# Fitting a nanobody to the helical face of an Hpt domain

A helical surface that mixes hydrocarbon with charge poses an awkward problem: a binder has to cover the greasy side chains without leaving their polar neighbours cut off from water and unpaired. Here the surface belonged to an Hpt domain-containing protein from Planctomycetota, and the binder was a 112-residue nanobody.

Target sequence: MIRLKNMDSVQPIYSQLACDPEIADIVDMFVSEIPGRVEKMLRQLNEKNWDELQRTAHQLKGSAGSYGFEPLSPSAHRVEQAIRNGEPEETIRQCVVELIDLCGQVRCGRPE

Starting nanobody: EVQLVESGGGLVQAGGSLRLSCVASGINISNDYMAWYRQPPGNERDWVATIINDWSLYADSVKGRFTVSRDNAKNTLYLQMNSLEPEDTATYYCWDVNNDIWGQGTLVTVSS

The predicted pose of the binder on its target:
């Protein structure tokens, strides 16, 4: 299992829905899939596969909102828009880096 | 001139260990998102590990065996590889995600 080394130095992002027992397992599953989604976005960025990167960002925007991780949605939206608007690769890369940074702050459970 | 230079590859017996280094010059990688990829002979380049601030991610095939880290004072990224298997045989590359810069690669050969 991969663990973040300086978790005390970042602002964790918890689900706004963490207290709902009906969706707790689905929220945990979403969090557990984050590393794979990050790897996918990095691969798509490296391959300059803009269509698939846009699709991945779109899916993350929707699922993050649905499972109560709303802070990710504006960042995922910026990736989508940068690609849709034909912005320079450097801008798309910066948007992806910012989204991945937020993905690293996502946590299971409830805030303490 | 901006460069990433990998080193530390070589021939090792199965079960052995190697530590790869990626030294950056012309840029400071302290705040960059950095990754290791590998290209097995005759195959596509595969993701190995990524370090994002304090968060480290690993491909399933290397989890628990490989550790990515960095030393900001030396402007160097590391990949500690333990319990090596013949399937780990590949040329290993480092990638600066923020600047889109790749190293030239270092060959790792794991014999049975």
């Amino acid at each position: 299992m991969i663990r973040l080394k300086n978790m005390d130095s970042v602002q964790p992002i918890y689900s706004q829905l963490a207290c709902d027992p009906e969706i707790a397992d689905i929220v945990d599953m979403f969090v557990s899939e984050i590393p794979g989604r990050v790897e996918k976005m990095l691969r798509q960025l490296n391959e300059k596969n803009w269509d698939e990167l846009q699709r991945t960002a779109h899916q993350l925007k929707g699922s993050a909102g649905s499972y109560g991780f709303e802070p990710l949605s504006p960042s995922a939206h910026r990736v989508e828009q940068a690609i849709r608007n034909g912005e320079p690769e450097e801008t798309i890369r910066q948007c992806v880096v910012e989204l991945i940074d937020l993905c690293g702050q996502v946590r299971c459970g409830r805030p303490e | 001139e901006v460069q990433l230079v990998e080193s530390g590859g070589g021939l090792v017996q199965a079960g052995g260990s190697l530590r790869l280094s990626c030294v950056a010059s012309g840029i400071n990688i302290s705040n960059d998102y950095m990754a290791w990829y590998r290209q097995p002979p005759g195959n596509e380049r595969d993701w190995v590990a990524t370090i994002i601030n304090d968060w480290s991610l690993y491909a399933d095939s290397v989890k628990g065996r490989f550790t990515v880290s960095r030393d900001n004072a030396k402007n160097t990224l590391y990949l500690q590889m333990n319990s090596l298997e013949p399937e780990d045989t590949a040329t290993y590359y480092c990638w600066d995600v923020n600047n889109d810069i790749w190293g030239q690669g270092t060959l790792v050969t794991v014999s049975s």

All structures and changes in binding described here were predicted, not measured. Numbering runs sequentially along each chain rather than following an antibody scheme, and residues belong to the nanobody unless marked as the target's.

At the start, Y33 of CDR1 lay against target V97, I100 and D101. In CDR2, W55 and L57 covered the patch around target P35 and V38. CDR3 placed W95 on target N46 and V97 on target L42, while D100 formed a salt bridge with target R93. This design was the first baseline, meaning the best so far, on which each trial was built and against which it was judged.

## Trial 1: N53V

The modelling suggested that N53V left binding about where it was. In CDR2, N53 had made a hydrogen bond to target D101, which a valine side chain cannot do. The variant could not be placed reliably, so I could not tell whether anything compensated. The baseline stayed as it was.

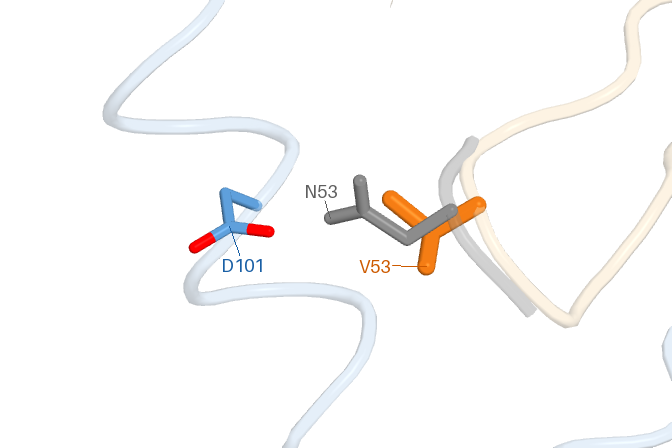
N53V beside target D101, with the old side chain in gray, the new one in orange and the target's residues in blue. In every panel, a dashed line is a polar contact in that particular model; some don't hold up in repeat predictions, and the text doesn't count them.

## Trial 2: W95Y

The W95Y variant was predicted to bind less tightly than the baseline. The tryptophan had rested on target N46, and tyrosine offers a smaller aromatic face. Lost packing is plausible, though the variant's position was too uncertain to confirm it. W95 was retained.

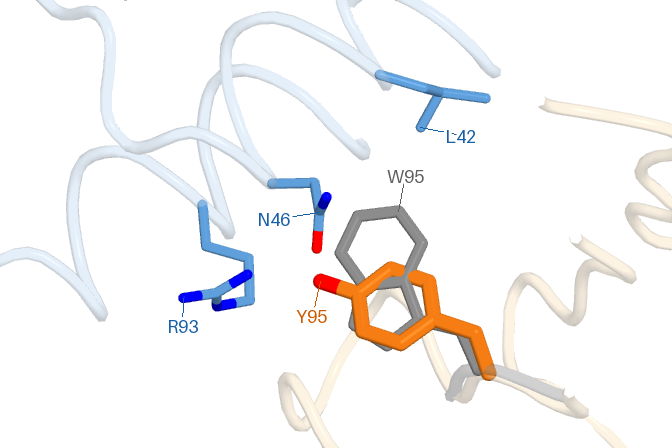
W95Y laid onto the earlier design's pose, near target L42, N46 and R93.

## Trial 3: I52G and D54H

CDR2 was altered by I52G and D54H, and the predicted grip tightened. Position 52 gave up its contact with target I100, while H54 reached target V10 where the aspartate had found no lasting partner. The nanobody shifted, bringing W55 off target I34 and P35 and onto target I100, and N53 lost its hydrogen bond to target D101.

Removing an acid from a loop near target D101 may have helped, as may the freedom of a glycine, but the trial did not separate the two. Both edits entered the baseline.

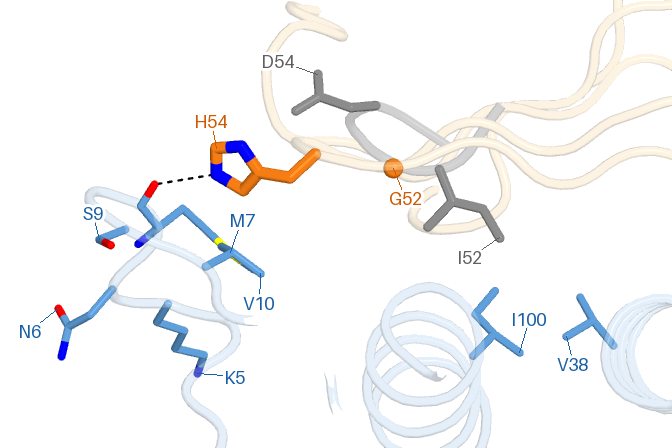
I52G and D54H, with target residues including V10, V38 and I100.

## Trial 4: W55G

With W55G, predicted binding improved greatly. The tryptophan had looked useful, lying against target I100, D101 and G104 and hydrogen-bonding to both the side chain and backbone of that aspartate. Glycine made no consistent contact itself. As the pose adjusted, however, the backbones of N53 and H54 both bonded to target D101, and H54 gained a hydrogen bond to target Q105.

My reading is that removing the bulky ring let the loop settle around target D101. That apparently outweighed losing the Y33 hydrogen bond to the same residue and the contact of framework W102 with target N46. W55G was carried forward.

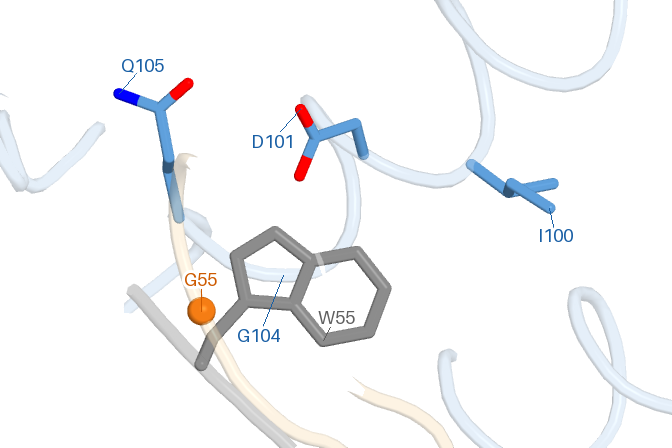
W55G with target I100, D101, G104 and Q105.

## Trial 5: H54D

Carrying H54D, the nanobody was expected to bind far worse than the baseline. Histidine had packed against and hydrogen-bonded to target D101 and Q105, whereas the restored aspartate kept only the packing on target Q105. The pose moved, and L57 came away from target P35.

Aspartate has no side-chain donor and would be repelled by target D101, which probably explains the loss. This single reversal showed that position 54 mattered in its own right, and H54 stayed.

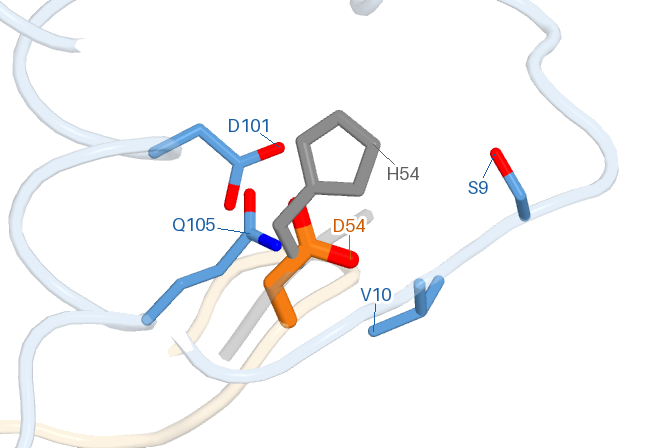
H54D with target S9, V10, D101 and Q105.

## Trial 6: L57I and D100A

If I had to sum up the prediction for L57I with D100A, it would be much worse. Isoleucine kept target P35 but traded target V38 for G104. Alanine still touched target R93 but could not form the salt bridge, and a new backbone hydrogen bond from N98 to that arginine evidently did not make up the difference. Either edit could have been responsible, and neither was kept.

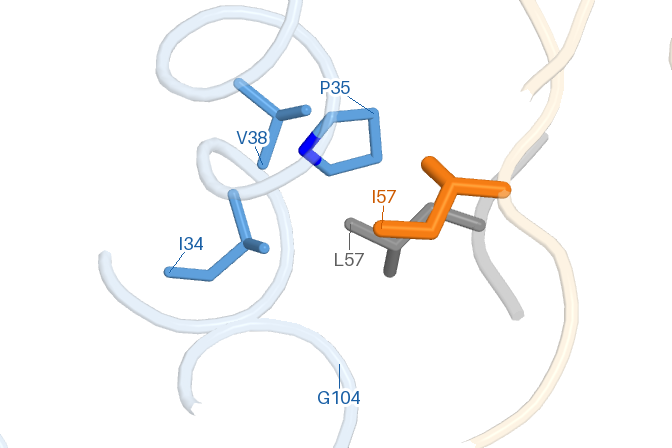
L57I with target I34, P35, V38 and G104.

## Trial 7: N31Q, Y58D and N98H

The modelled complex suggested that N31Q, Y58D and N98H together loosened binding sharply. Position 31 in CDR1 had no stable contact before or after. Position 58 in CDR2 went from grazing target P35 to grazing target R3. In CDR3, N98 had sat against target V97, while histidine only skimmed target R93, Q94 and V97.

The nanobody shifted and L57 lost target P35, but these modest changes do not fully explain so large a drop. The baseline stood.

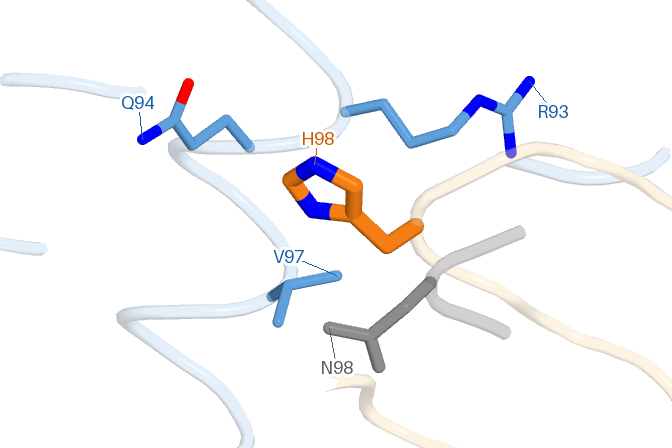
N98H with target R93, Q94 and V97.

## Trial 8: Y33L, N53D and H54D

The variant combining Y33L, N53D and H54D was computed to bind less tightly than the baseline. Leucine preserved the contacts with target V97 and I100 but no longer reached target D101. D53 kept its backbone bond to that aspartate while bringing a like charge close to it. D54 again held only target Q105, and L57 again lost target P35.

H54D alone had done more damage, so it could account for this loss, with the other edits perhaps softening it between them. The set was dropped.

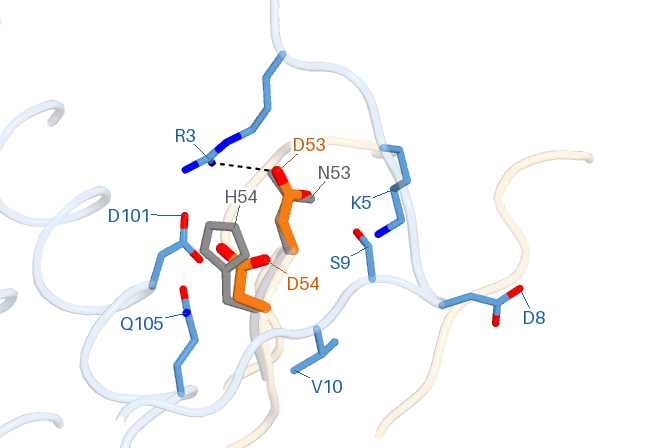
N53D and H54D, with target residues including V10, D101 and Q105.

## Trial 9: G52R, N53D and D100A

The nanobody was altered by G52R, N53D and D100A, and its predicted grip became much looser. No dependable pose emerged, so only the old contacts offer guidance. The edits put a long side chain where glycine had brushed target D101, added an acid near the same residue, and removed the salt-bridge partner of target R93. Any of these might have hurt, and none was carried forward.

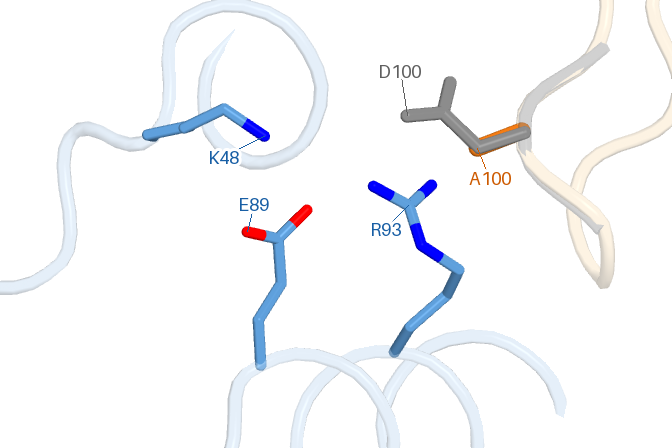
D100A laid onto the earlier design's pose, near target K48, E89 and R93.

## Trial 10: G52R and N53Q

With G52R and N53Q, computed binding weakened greatly. Arginine did form a salt bridge with target D101. But Q53 lost the backbone bond to that residue, and H54 lost both its own backbone bond there and its hydrogen bond to target Q105. One new ion pair seems to have been a poor exchange for the loop's network of hydrogen bonds. The baseline was unchanged.

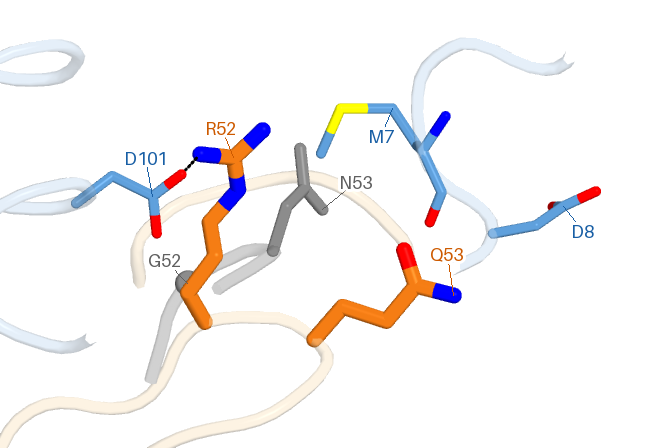
G52R and N53Q with target M7, D8 and D101.

## Trial 11: W95S, V97P and D100E

Carrying W95S, V97P and D100E, the nanobody was predicted to bind far worse. CDR3 had held target L42, N46 and R93, and the model now adopted a different pose altogether. S95 had no regular partner, P97 met target M29, E33 and R37, and E100 merely brushed target K40.

Serine removes a broad packing surface, and proline constrains the backbone and lacks an amide hydrogen, so the original fit probably could not survive. All three edits were discarded.

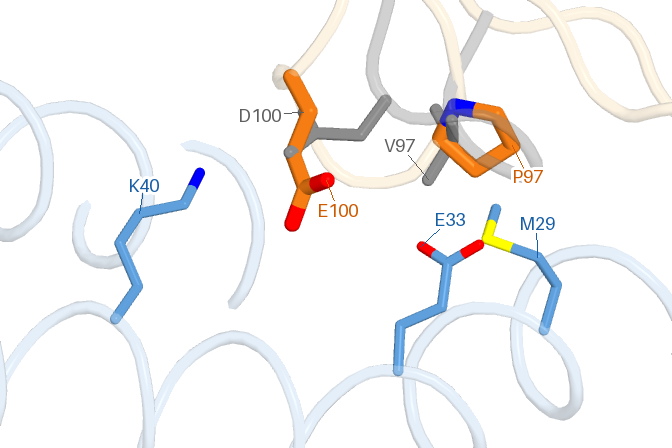
V97P and D100E, with the old binder laid onto the new pose near target M29, E33 and K40.

## Trial 12: N53S

In a word, the prediction for N53S was neutral. Serine kept the backbone hydrogen bond to target D101 and added one through its hydroxyl. Such a bond may do little more than replace one to water, which would explain why it bought nothing. The baseline kept N53.

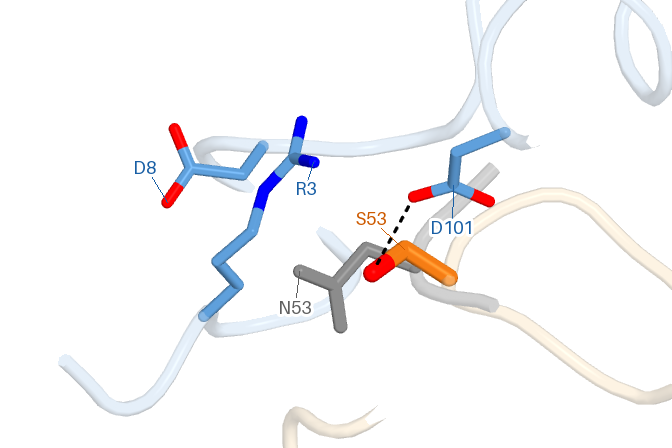
N53S with target R3, D8 and D101.

## Trial 13: Y33L, L57F and N98T

The modelled complex suggested that Y33L, L57F and N98T tightened binding. Where L57 had covered target P35 and V38, phenylalanine also reached target I34, C103 and G104, the whole patch that W55 had occupied at the start. L33 kept target V97 and I100 while releasing target D101. Position 98 exchanged packing on target V97 for a backbone bond to target Q94.

Elsewhere, T50 gained target L42, H54 gained target G104, and N53 added a hydrogen bond to target D101, although the nanobody's V97 left target V97. The aromatic coverage is an attractive explanation, but L57F was never tried alone. All three edits joined the baseline.

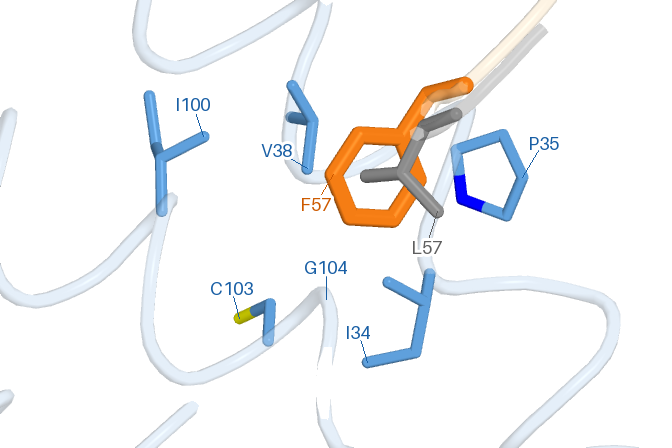
L57F with target I34, P35, V38, I100, C103 and G104.

## Trial 14: G52Y, W95Y and D100Q

The G52Y, W95Y and D100Q variant was expected to bind much less tightly than the baseline. Y52 hardly engaged target D101, and N53 lost both its bonds to that residue. Y95 replaced packing on target L42 and N46 with a hydrogen bond to the latter, and T50 also left target L42. Q100 hydrogen-bonded to target E89 and R93 but gave up the salt bridge.

Even with further bonds from H54 and T98, the new polar contacts apparently could not repay those losses. The edits were not kept.

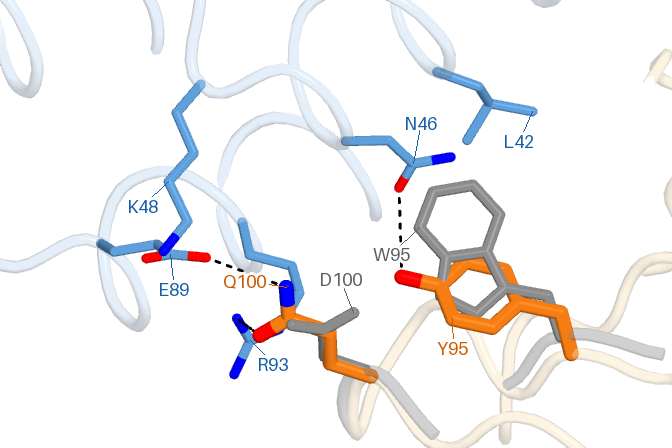
W95Y and D100Q with target L42, N46, K48, E89 and R93.

## Trial 15: V97L

CDR3 was altered by V97L, and the computed grip loosened drastically. Leucine made the same contacts as valine, touching target L42 and bonding through its backbone to target R93. Its neighbours changed instead: T50 and W95 both lost target L42, while framework W47 gained it and let go of target P35. I suspect that one extra carbon was enough to upset the shared packing around target L42. Valine stayed.

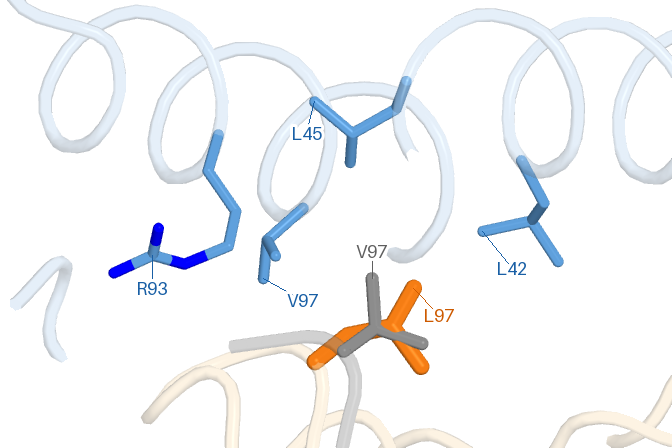
The nanobody's V97L with target L42, L45, R93 and V97.

## Trial 16: Y58W, T98I and D100K

With Y58W, T98I and D100K, predicted binding weakened. W58 only grazed target P35, as tyrosine had. I98 lay against target R93, Q94 and V97 but lost its backbone bond. Lysine reversed the charge pattern at position 100, pairing with target E89 while sitting close to the like charge of target R93.

The pose shifted, adding contacts at H54 and V97 but costing N53 a bond to target D101 and taking T50 and W95 off target L42. The blame could not be assigned to one edit, and the baseline was retained.

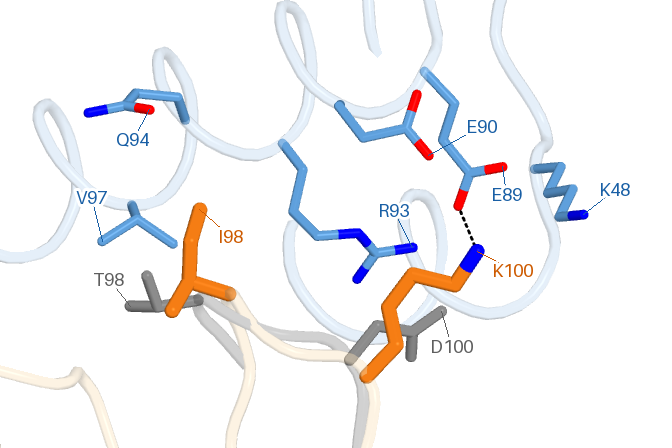
T98I and D100K, with target residues including E89, R93, Q94 and V97.

## The resulting design

The best design came from trial 13 and carried Y33L, I52G, D54H, W55G, L57F and N98T. It was predicted to bind far better than the starting nanobody, with a confidently modelled interface.

Final nanobody: EVQLVESGGGLVQAGGSLRLSCVASGINISNDLMAWYRQPPGNERDWVATIGNHGSFYADSVKGRFTVSRDNAKNTLYLQMNSLEPEDTATYYCWDVTNDIWGQGTLVTVSS

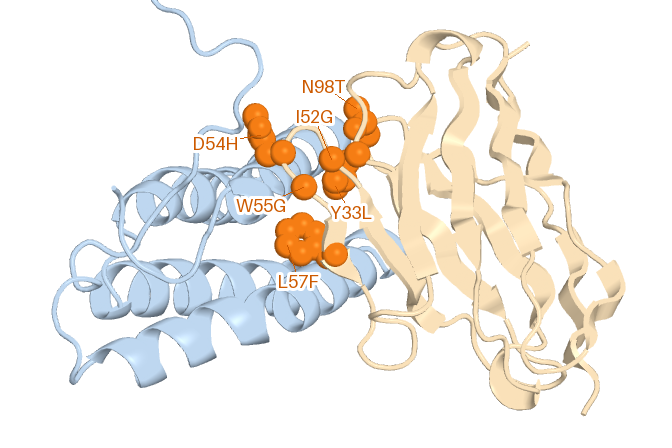
The whole final complex, with the target in pale blue, the binder in pale orange and the side chains that differ from the start as orange spheres.

## What this target wants from a binder

The predictions favor a CDR2 that offers the backbone of positions 53 and 54 to target D101. Single edits gave the clearest support to histidine at 54, which lay against target Q105, and glycine at 55. Glycine at 52 is also favored, though it was tested only in combination. Position 53 accepted serine as readily as asparagine. Aspartate at 54 is best avoided, as is bulk at 55 and probably at 52, even when it brings a salt bridge.

For the nonpolar surface, the predictions favor phenylalanine at 57 over target I34, P35 and V38, and leucine at 33 against target V97 and I100. These arrived together with threonine at 98, so the three share the credit. Around target L42 and N46, the favored arrangement is tryptophan at 95 and a compact valine at 97, supported by T50. A smaller ring at 95 and a longer chain at 97 each weakened predicted binding.

At position 100, the predictions lean toward aspartate paired with target R93, since every variant that replaced it fared worse, though always alongside other edits. Throughout the site, they favor side chains that let their neighbours keep their contacts, so an edit should be judged by what it does to the whole interface.